# Fitting a nanobody to a sheet of mixed charge and hydrophobic side chains

An exposed β-sheet that mixes leucines with arginines and acidic residues poses a double problem. A binder must cover the hydrophobic side chains while giving the charges beside them either a partner or access to water. Here the sheet belongs to a DUF177 domain-containing protein from Rubrivirga, and the binder is a nanobody. All structures and outcomes are computed predictions, and real binding may differ.

Target sequence: MFRVRIAPLPDGLHQETHHPSAEDLGLDPEVFSGIEVDLRLDVAERRVLAAYTARATARLECDRTLEMYDEPVEADHAVLFSADAQPDGDDPDDDLLPLDADALAIDLTAPVHDTLLLALPLRRVSPAARAAEIPTTFGEPDDDDDSPADHRWAALRGLRPDGDPDSSD

Starting nanobody: QVQLVESGGGLVRPGGSLRLSCAASGSIFSIITMGWYRQAPGKQRELVARIILLNYKDYADSVKGRFTISRDNAKNAVYLQMNSLKPEDTAVYYCNARPASPSGEDYWGQGTQVTVSS

The two are predicted to dock like this:
């Protein structure tokens, strides 16, 4: 369980850093380690908005070489805990959770669990295997200068922190 | 990076109305709240109204029933309709956008003056 105390917090913004275990989050500890949650809480009487960055090291199997490697993962997400638990009825929102009337804490287990699972890459290629794909011997030229396959290019395309970077051929 | 452009301030008599507009551009998909704060001379900046996530709206008690926040997703804009204005609503009104990243700084507009006076 990953619960964050709210009872002593006055209304307003609060910053906290937490280090739940993989087990606390219901995640496989052989896959996820070094978990850090940077949390901003916006506290009011009838609601708490929790915005966070979840970071971890994921131990993955390389799709090309089948070797195990470590990959840093991170993603941002936000959830609203509300005593009303009734979103505007036009758009259902998975990010709206109930806040119990006498709640002393909020439960971030499920949101953070899902955030870290969704942060895992779809293509699992180790850094060593990625480096082997780039021509590095004796100055050989790249095949295609304008290829957007470089992960740095995908990160720069303006679909900032949500989901996979756009990786194009 | 988000840029906010405000408009709609001015001078109005008590009981009058104004509509503030704030257009956002840039990396707007990372924003989880947008709204309005105000600051009167010698006072701290205070929340007026905001939209959280898709459509949850939050109002200061002093403006409930008089002010309405709304959003136009096609224009990436938020609006503050201010009715039944009182002299105590006189302030510089600032558009604010807050990113999902907890370490990210808020984005602020330049502010627009609202003056409610006879």
């Amino acid at each position: 369980m990953f619960r964050v105390r709210i009872a002593p917090l006055p209304d307003g913004l609060h910053q906290e850093t937490h280090h739940p275990s993989a087990e606390d989050l219901g995640l496989d500890p052989e896959v996820f380690s070094g978990i850090e949650v940077d949390l901003r809480l916006d506290v009011a009487e009838r609601r708490v908005l929790a915005a966070y960055t979840a970071r971890a090291t994921a131990r993955l199997e390389c799709d090309r070489t089948l070797e195990m490697y470590d990959e840093p993962v991170e993603a941002d997400h936000a959830v609203l805990f509300s005593a009303d638990a009734q979103p505007d009825g036009d758009d259902p929102d998975d990010d709206l959770l109930p806040l119990d009337a006498d709640a002393l804490a909020i439960d971030l287990t499920a949101p953070v669990h899902d955030t870290l699972l969704l942060a895992l890459p779809l293509r699992r290629v180790s850094p060593a295997a990625r480096a082997a794909e780039i021509p590095t011997t004796f100055g050989e030229p790249d095949d295609d200068d304008d290829s957007p396959a470089d992960h740095r290019w995908a990160a720069l395309r303006g679909l900032r922190p949500d989901g996979d970077p756009d990786s194009s051929d | 990076q988000v840029q906010l452009v405000e408009s709609g301030g001015g001078l109005v008599r008590p009981g009058g109305s104004l509509r503030l507009s704030c257009a956002a551009s840039g990396s707007i998909f990372s924003i989880i709240t947008m709204g309005w704060y105000r600051q009167a001379p010698g006072k701290q900046r205070e929340l007026v109204a905001r939209i959280i996530l898709l459509n949850y709206k939050d109002y200061a008690d002093s403006v409930k029933g008089r002010f309405t926040i709304s959003r136009d997703n096609a224009k990436n804009a938020v609006y503050l309709q201010m009715n039944s204005l009182k002299p105590e609503d006189t302030a510089v009104y600032y558009c604010n956008a807050r990113p999902a990243s907890p370490s990210g700084e808020d984005y602020w507009g330049q502010g627009t003056q609202v003056t409610v006076s006879s």

Numbering runs sequentially along each chain and follows no antibody scheme. Every swap is made in the binding loops (CDR1 to CDR3) of the template, meaning the best nanobody so far.

## 1. Y to I at position 56

In CDR2, Y56 rests against target L80 and hydrogen-bonds to target S82. Isoleucine here is predicted to be harmful. It keeps the L80 contact and reaches target L96, but the hydrogen bond goes and the binder shifts, suggesting that hydrophobic contact alone cannot replace tyrosine.

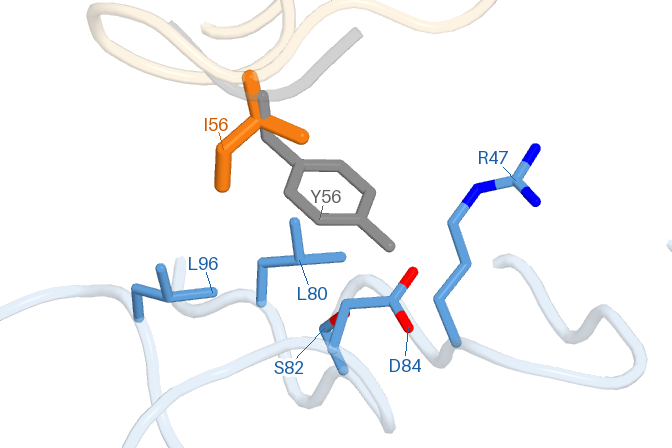
Y to I at position 56, with the old side chain gray, the new one orange and target residues, including L80, S82 and L96, blue. Dashes in these pictures mark polar contacts in a single prediction; the text goes by what most predictions agree on, which may be fewer bonds.

## 2. D to E at position 58

D58 of CDR2 forms a salt bridge with target R47. With glutamate, computed binding goes up, and this variant becomes the template. The bridge persists, while binder L53 gains contact with target V79 and binder Y56 with R47. The extra methylene may let the loop settle without straining the charge pair.

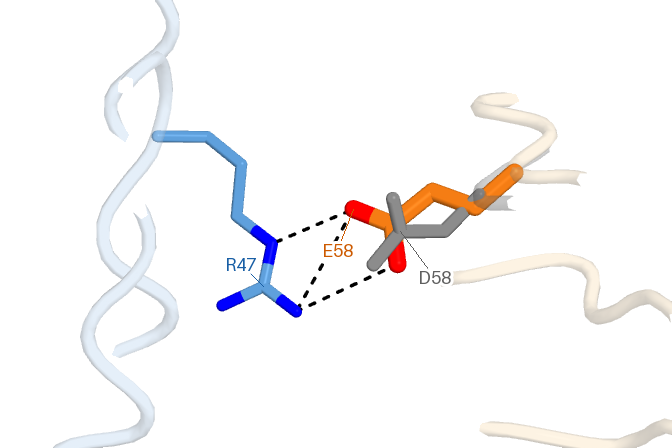
D to E at position 58, beside target R47.

## 3. S to Y at position 101

S101 in CDR3 makes a backbone hydrogen bond with target R40. The tyrosine variant is predicted to bind worse. That bond survives, but the ring finds no steady partner and binder L53 loses target V79. The added bulk appears to bring nothing in return.

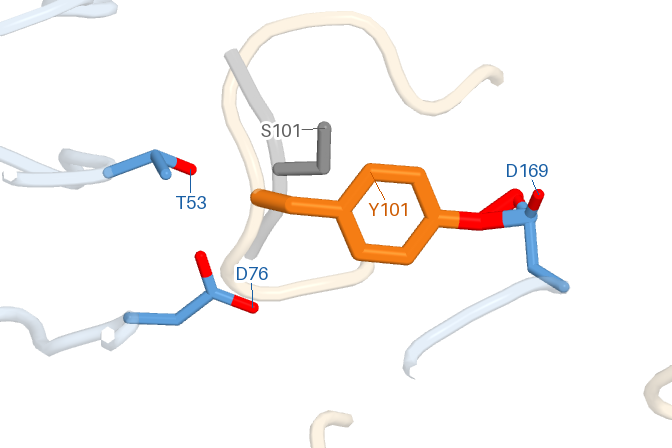
S to Y at position 101, near target T53 and D76.

## 4. Y to N at position 56, E to D at 58, G to R at 104

Binder Y56 touches target R47, L80 and S82, binder E58 pairs with R47, and G104 in CDR3 grazes target R40. Together the swaps are predicted to be very harmful. No reliable binding arrangement emerges, so contacts cannot tell which is responsible.

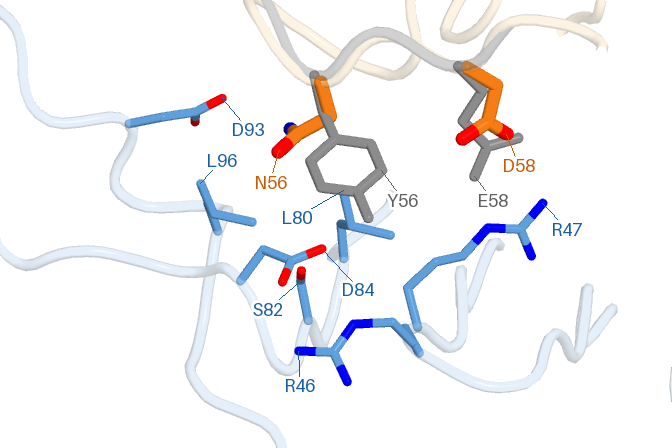
Y to N at position 56 and E to D at 58, overlaid on the template's pose near target R47, L80 and S82.

## 5. S to R at position 101

The template's serine offers only its backbone bond with target R40. Arginine is predicted to be helpful and is carried forward. It keeps that bond and adds salt bridges to target E74 and D76, which probably outweigh the repulsion from nearby target R55. Binder L53 also gains contact with target L49, and binder P102 a backbone bond with R40.

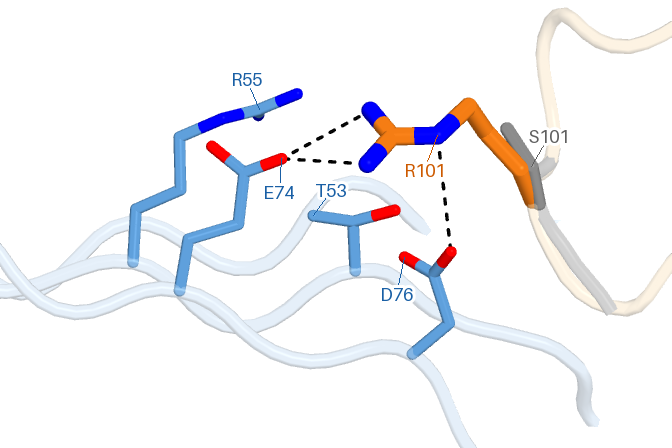
S to R at position 101, among target T53, R55, E74 and D76.

## 6. R to V at position 101

Binder R101 now pairs with target E74 and D76. Computed binding goes down when valine takes its place. Both salt bridges vanish while its backbone bond with target R40 stays, supporting the idea that arginine contributes through charge and reach.

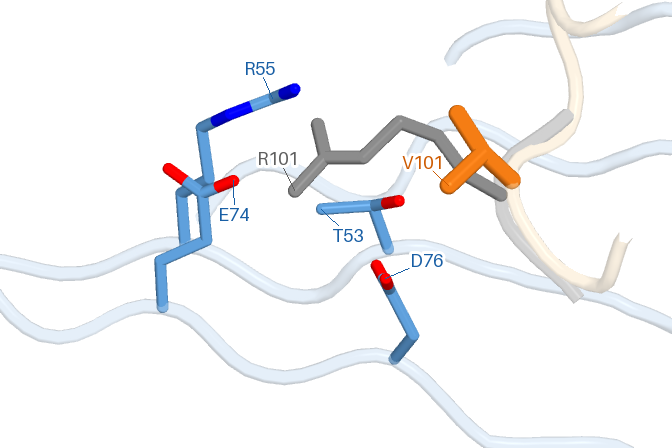
R to V at position 101, with target E74 and D76.

## 7. L to I at position 53

L53 in CDR2 lies against target L49, V79, L80 and D95. The variant carrying its isomer is predicted to bind much worse. Isoleucine merely trades D95 for target A78, which hardly explains so large a loss. Branching next to the backbone may suit this loop poorly.

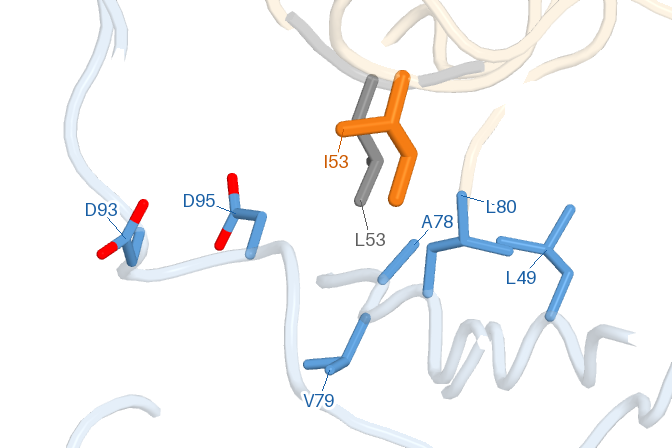
L to I at position 53, among target L49, A78, V79, L80 and D95.

## 8. R to Q at position 98

R98 of CDR3 pairs with target D42 but also presses against the like-charged target R40. The swap is predicted to be harmless but no gain, so the template keeps arginine. Glutamine still touches R40, and binder R50 picks up a bridge to D42. That new pairing and the relief of repulsion plausibly offset the lost bridge.

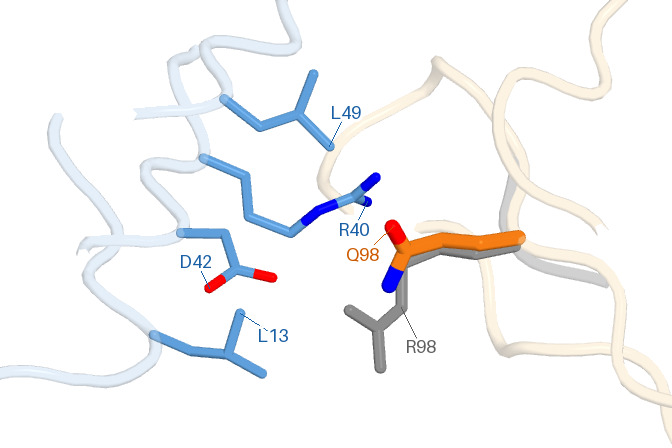
R to Q at position 98, near target L13, R40 and D42.

## 9. I to E at position 32, E to D at 58, R to H at 101

I32 in CDR1 touches target A78, binder E58 pairs with target R47, and binder R101 with target E74 and D76. Computed binding goes down sharply. Binder E32 forms a bridge to target R40 and D58 retains the one to R47, but H101 pairs with neither acid. That loss probably contributes, though the three effects cannot be separated.

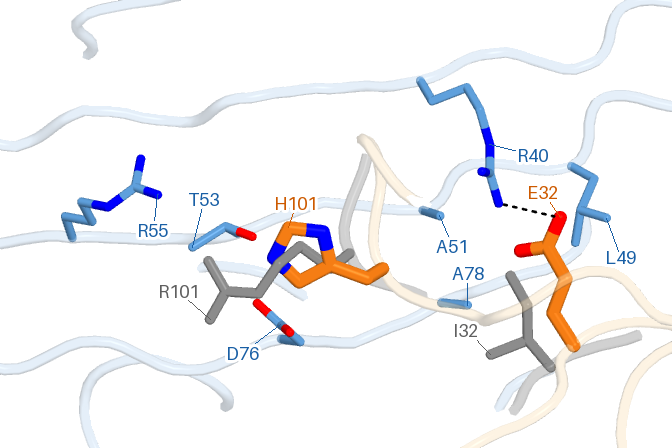
R to H at position 101 and I to E at 32, with target R40, D76 and A78.

## 10. Y to I at position 56

In the present template, Y56 contacts target R47, L80 and S82, hydrogen-bonding to the last. The isoleucine variant is again predicted to bind worse. Only its L80 contact remains, and binder I52 and L53 lose target L80 and V79 respectively. Tyrosine may therefore help seat its neighbors.

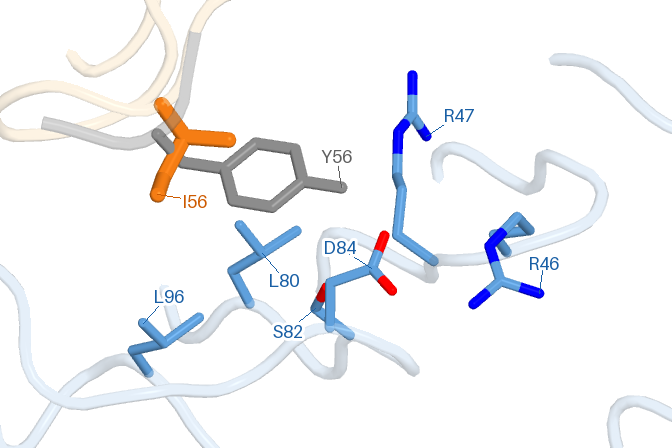
Y to I at position 56, near target R47, L80 and S82.

## 11. L to Y at position 53

Binder L53 sits among target L49, V79, L80 and D95. Tyrosine is predicted to be very harmful. It hydrogen-bonds to the backbone of target A78 and keeps D95, but leaves the three hydrophobic partners as the binder shifts. The ring seems a poor fit for the space that leucine fills.

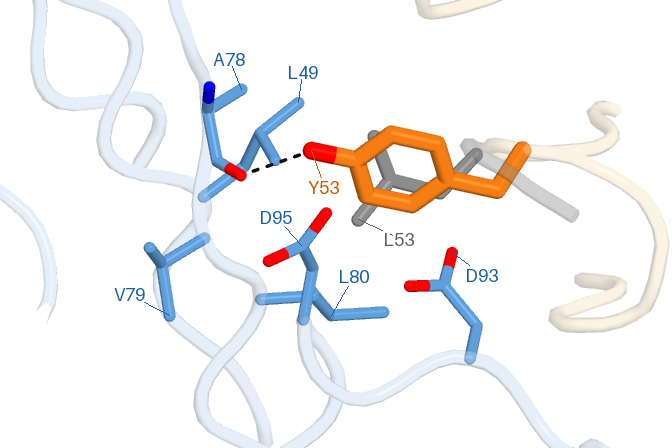
L to Y at position 53, with target L49, A78, L80 and D95.

## 12. L to A at position 54, A to I at 100, G to A at 104

L54 in CDR2 touches target D93. In CDR3, A100 only brushes the target around D76 and H77, among other residues, and G104 grazes target R40. This variant is predicted to bind better, and all three swaps enter the template.

Binder I100 now lies against target D76, H77 and A78, while A54 has no steady contact and A104 remains peripheral. CDR2 also rearranges its contacts: R50 pairs with target D42, I52 meets target R47, Y56 hydrogen-bonds to target D84, and L53 keeps only target L49. Filling space at position 100 is a plausible source of the gain, but no variant isolates it.

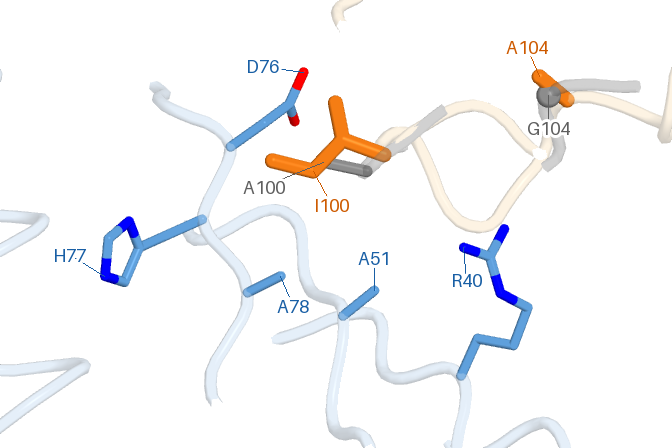
A to I at position 100 and G to A at 104, with target R40, D76, H77 and A78.

## 13. I to F at position 32

Binder I32 rests on the small target residue A78. With phenylalanine, computed binding goes down steeply. The ring makes no lasting contact, and binder I52, L53 and Y56 each lose an interaction, although L53 gains others. It may be too large to settle here, disturbing CDR2 as well.

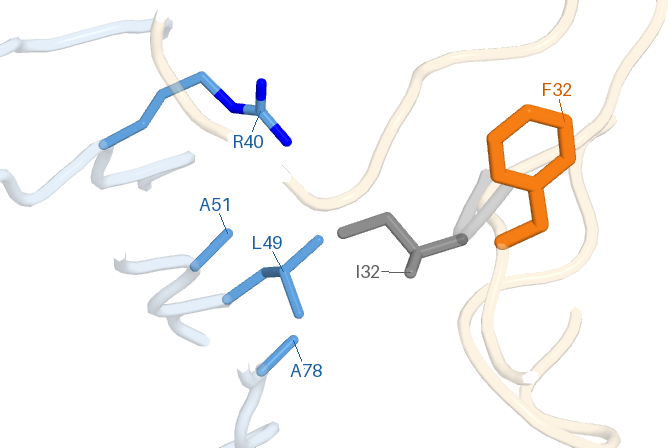
I to F at position 32, near target L49, A51 and A78.

## 14. F to S at position 29, L to V at 53, R to E at 98

F29 in CDR1 skims target D76, binder L53 touches target L49, and binder R98 contacts target L13, R40 and D42. The combination is predicted to bind much worse. Binder E98 forms a salt bridge with R40, V53 touches target L80 instead of L49, and S29 has no steady partner. Valine branches as isoleucine does, making position 53 a suspect, though an unproven one.

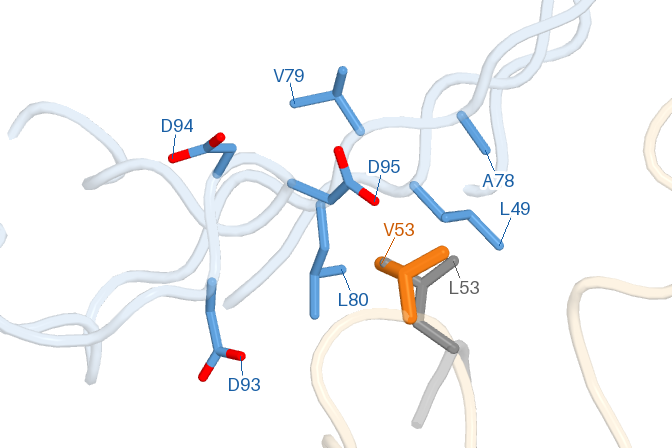
L to V at position 53, with target L49, V79 and L80.

## 15. L to F at position 53, Y to N at 56, I to L at 100

Binder L53 touches target L49, Y56 engages target R47, L80 and D84, and I100 covers target D76 to A78. These swaps are predicted to be very harmful together. Leucine preserves the contacts at 100, but N56 keeps only L80, F53 spreads over target A78 to L80 and D95, and the binder shifts. The CDR2 swaps seem the likelier cause.

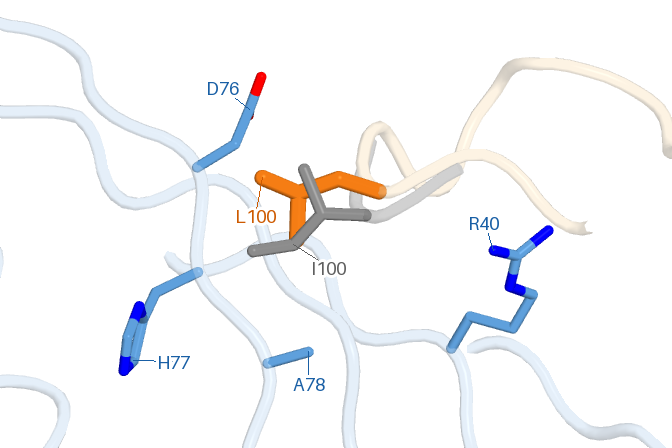
I to L at position 100, beside target D76, H77 and A78.

## 16. N to E at position 55, Y to E at 56, I to E at 100

N55 in CDR2 just reaches target D88, while binder Y56 bonds to target D84 and I100 lies against target D76. Computed binding goes down greatly, and the nanobody can no longer be placed with confidence. Three new carboxylates near target acids would be expected to cause repulsion, besides replacing useful packing surfaces.

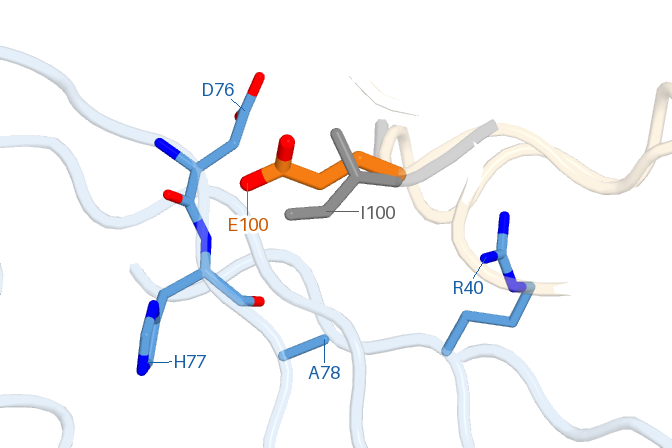
I to E at position 100, overlaid on the template's pose near target D76, H77 and A78.

## 17. Y to G at position 56

Binder Y56 spans target R47 and L80 and hydrogen-bonds to target D84. Removing its side chain is predicted to be harmful. Glycine holds no steady contact, binder I52 loses R47, and binder R101 loses target T53. The tyrosine's influence may thus extend to CDR3.

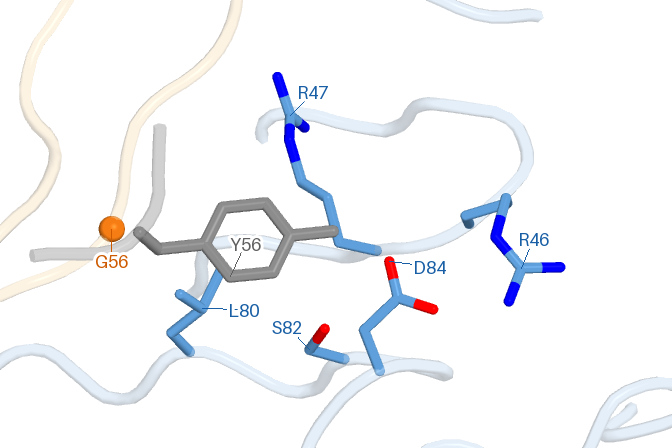
Y to G at position 56, with target R47, L80 and D84.

## 18. Y to S at position 56, P to N at 102, A to G at 104

Binder Y56 engages target R47, L80 and D84. In CDR3, P102 nestles against target D38, R40 and Y52 and makes a backbone bond with target Q15, while A104 grazes R40. The variant is predicted to bind much worse and has no dependable docked arrangement. Losing both the aromatic ring and proline's rigidity may loosen the two loops at once.

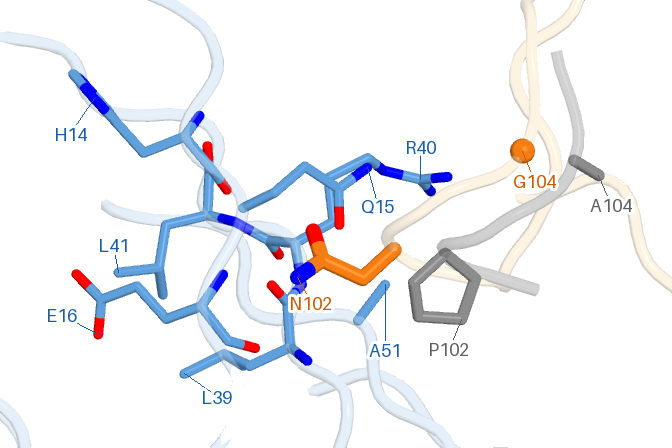
P to N at position 102 and A to G at 104, overlaid on the template's pose near target Q15, L39 and R40.

## What the site asks of a binder

The best design is variant 12, predicted to bind far better than the start, with a confidently modelled interface. It carries L to A at position 54, D to E at 58, A to I at 100, S to R at 101 and G to A at 104.

Final nanobody: QVQLVESGGGLVRPGGSLRLSCAASGSIFSIITMGWYRQAPGKQRELVARIILANYKEYADSVKGRFTISRDNAKNAVYLQMNSLKPEDTAVYYCNARPIRPSAEDYWGQGTQVTVSS

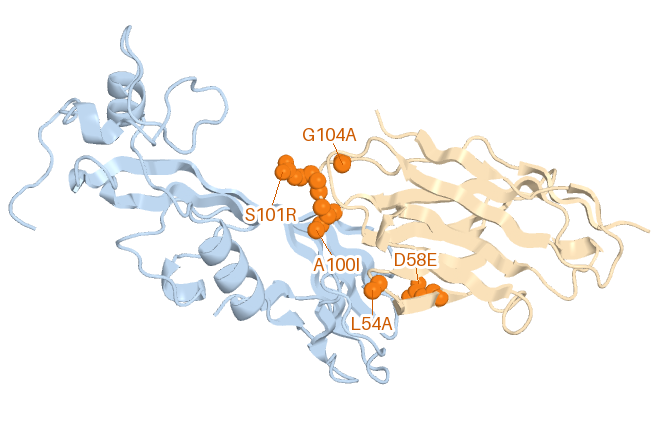
The final complex, with the target pale blue, the binder pale orange and the side chains that differ from the start as orange spheres.

Over the target's hydrophobic patch of L49, A78 and L80, the predictions favor particular shapes in the binder: isoleucine at 32, leucine at 53 and tyrosine at 56, which combines packing with a hydrogen bond. Around the patch they favor long, complementary charges, with glutamate at 58 for target R47 and arginine at 101 for target E74 and D76. Position 98 accepts arginine or glutamine.

Isoleucine at 100 is favored in company with the alanines at 54 and 104. Binder R50, I52, P99 and P102 also carry the modelled interface, although none is tested alone.

The predictions disfavor aromatic bulk at 32 or 53, branching next to the backbone at 53, and giving up the tyrosine at 56 or the arginine at 101. They also argue against clustering new acids near the target's aspartates.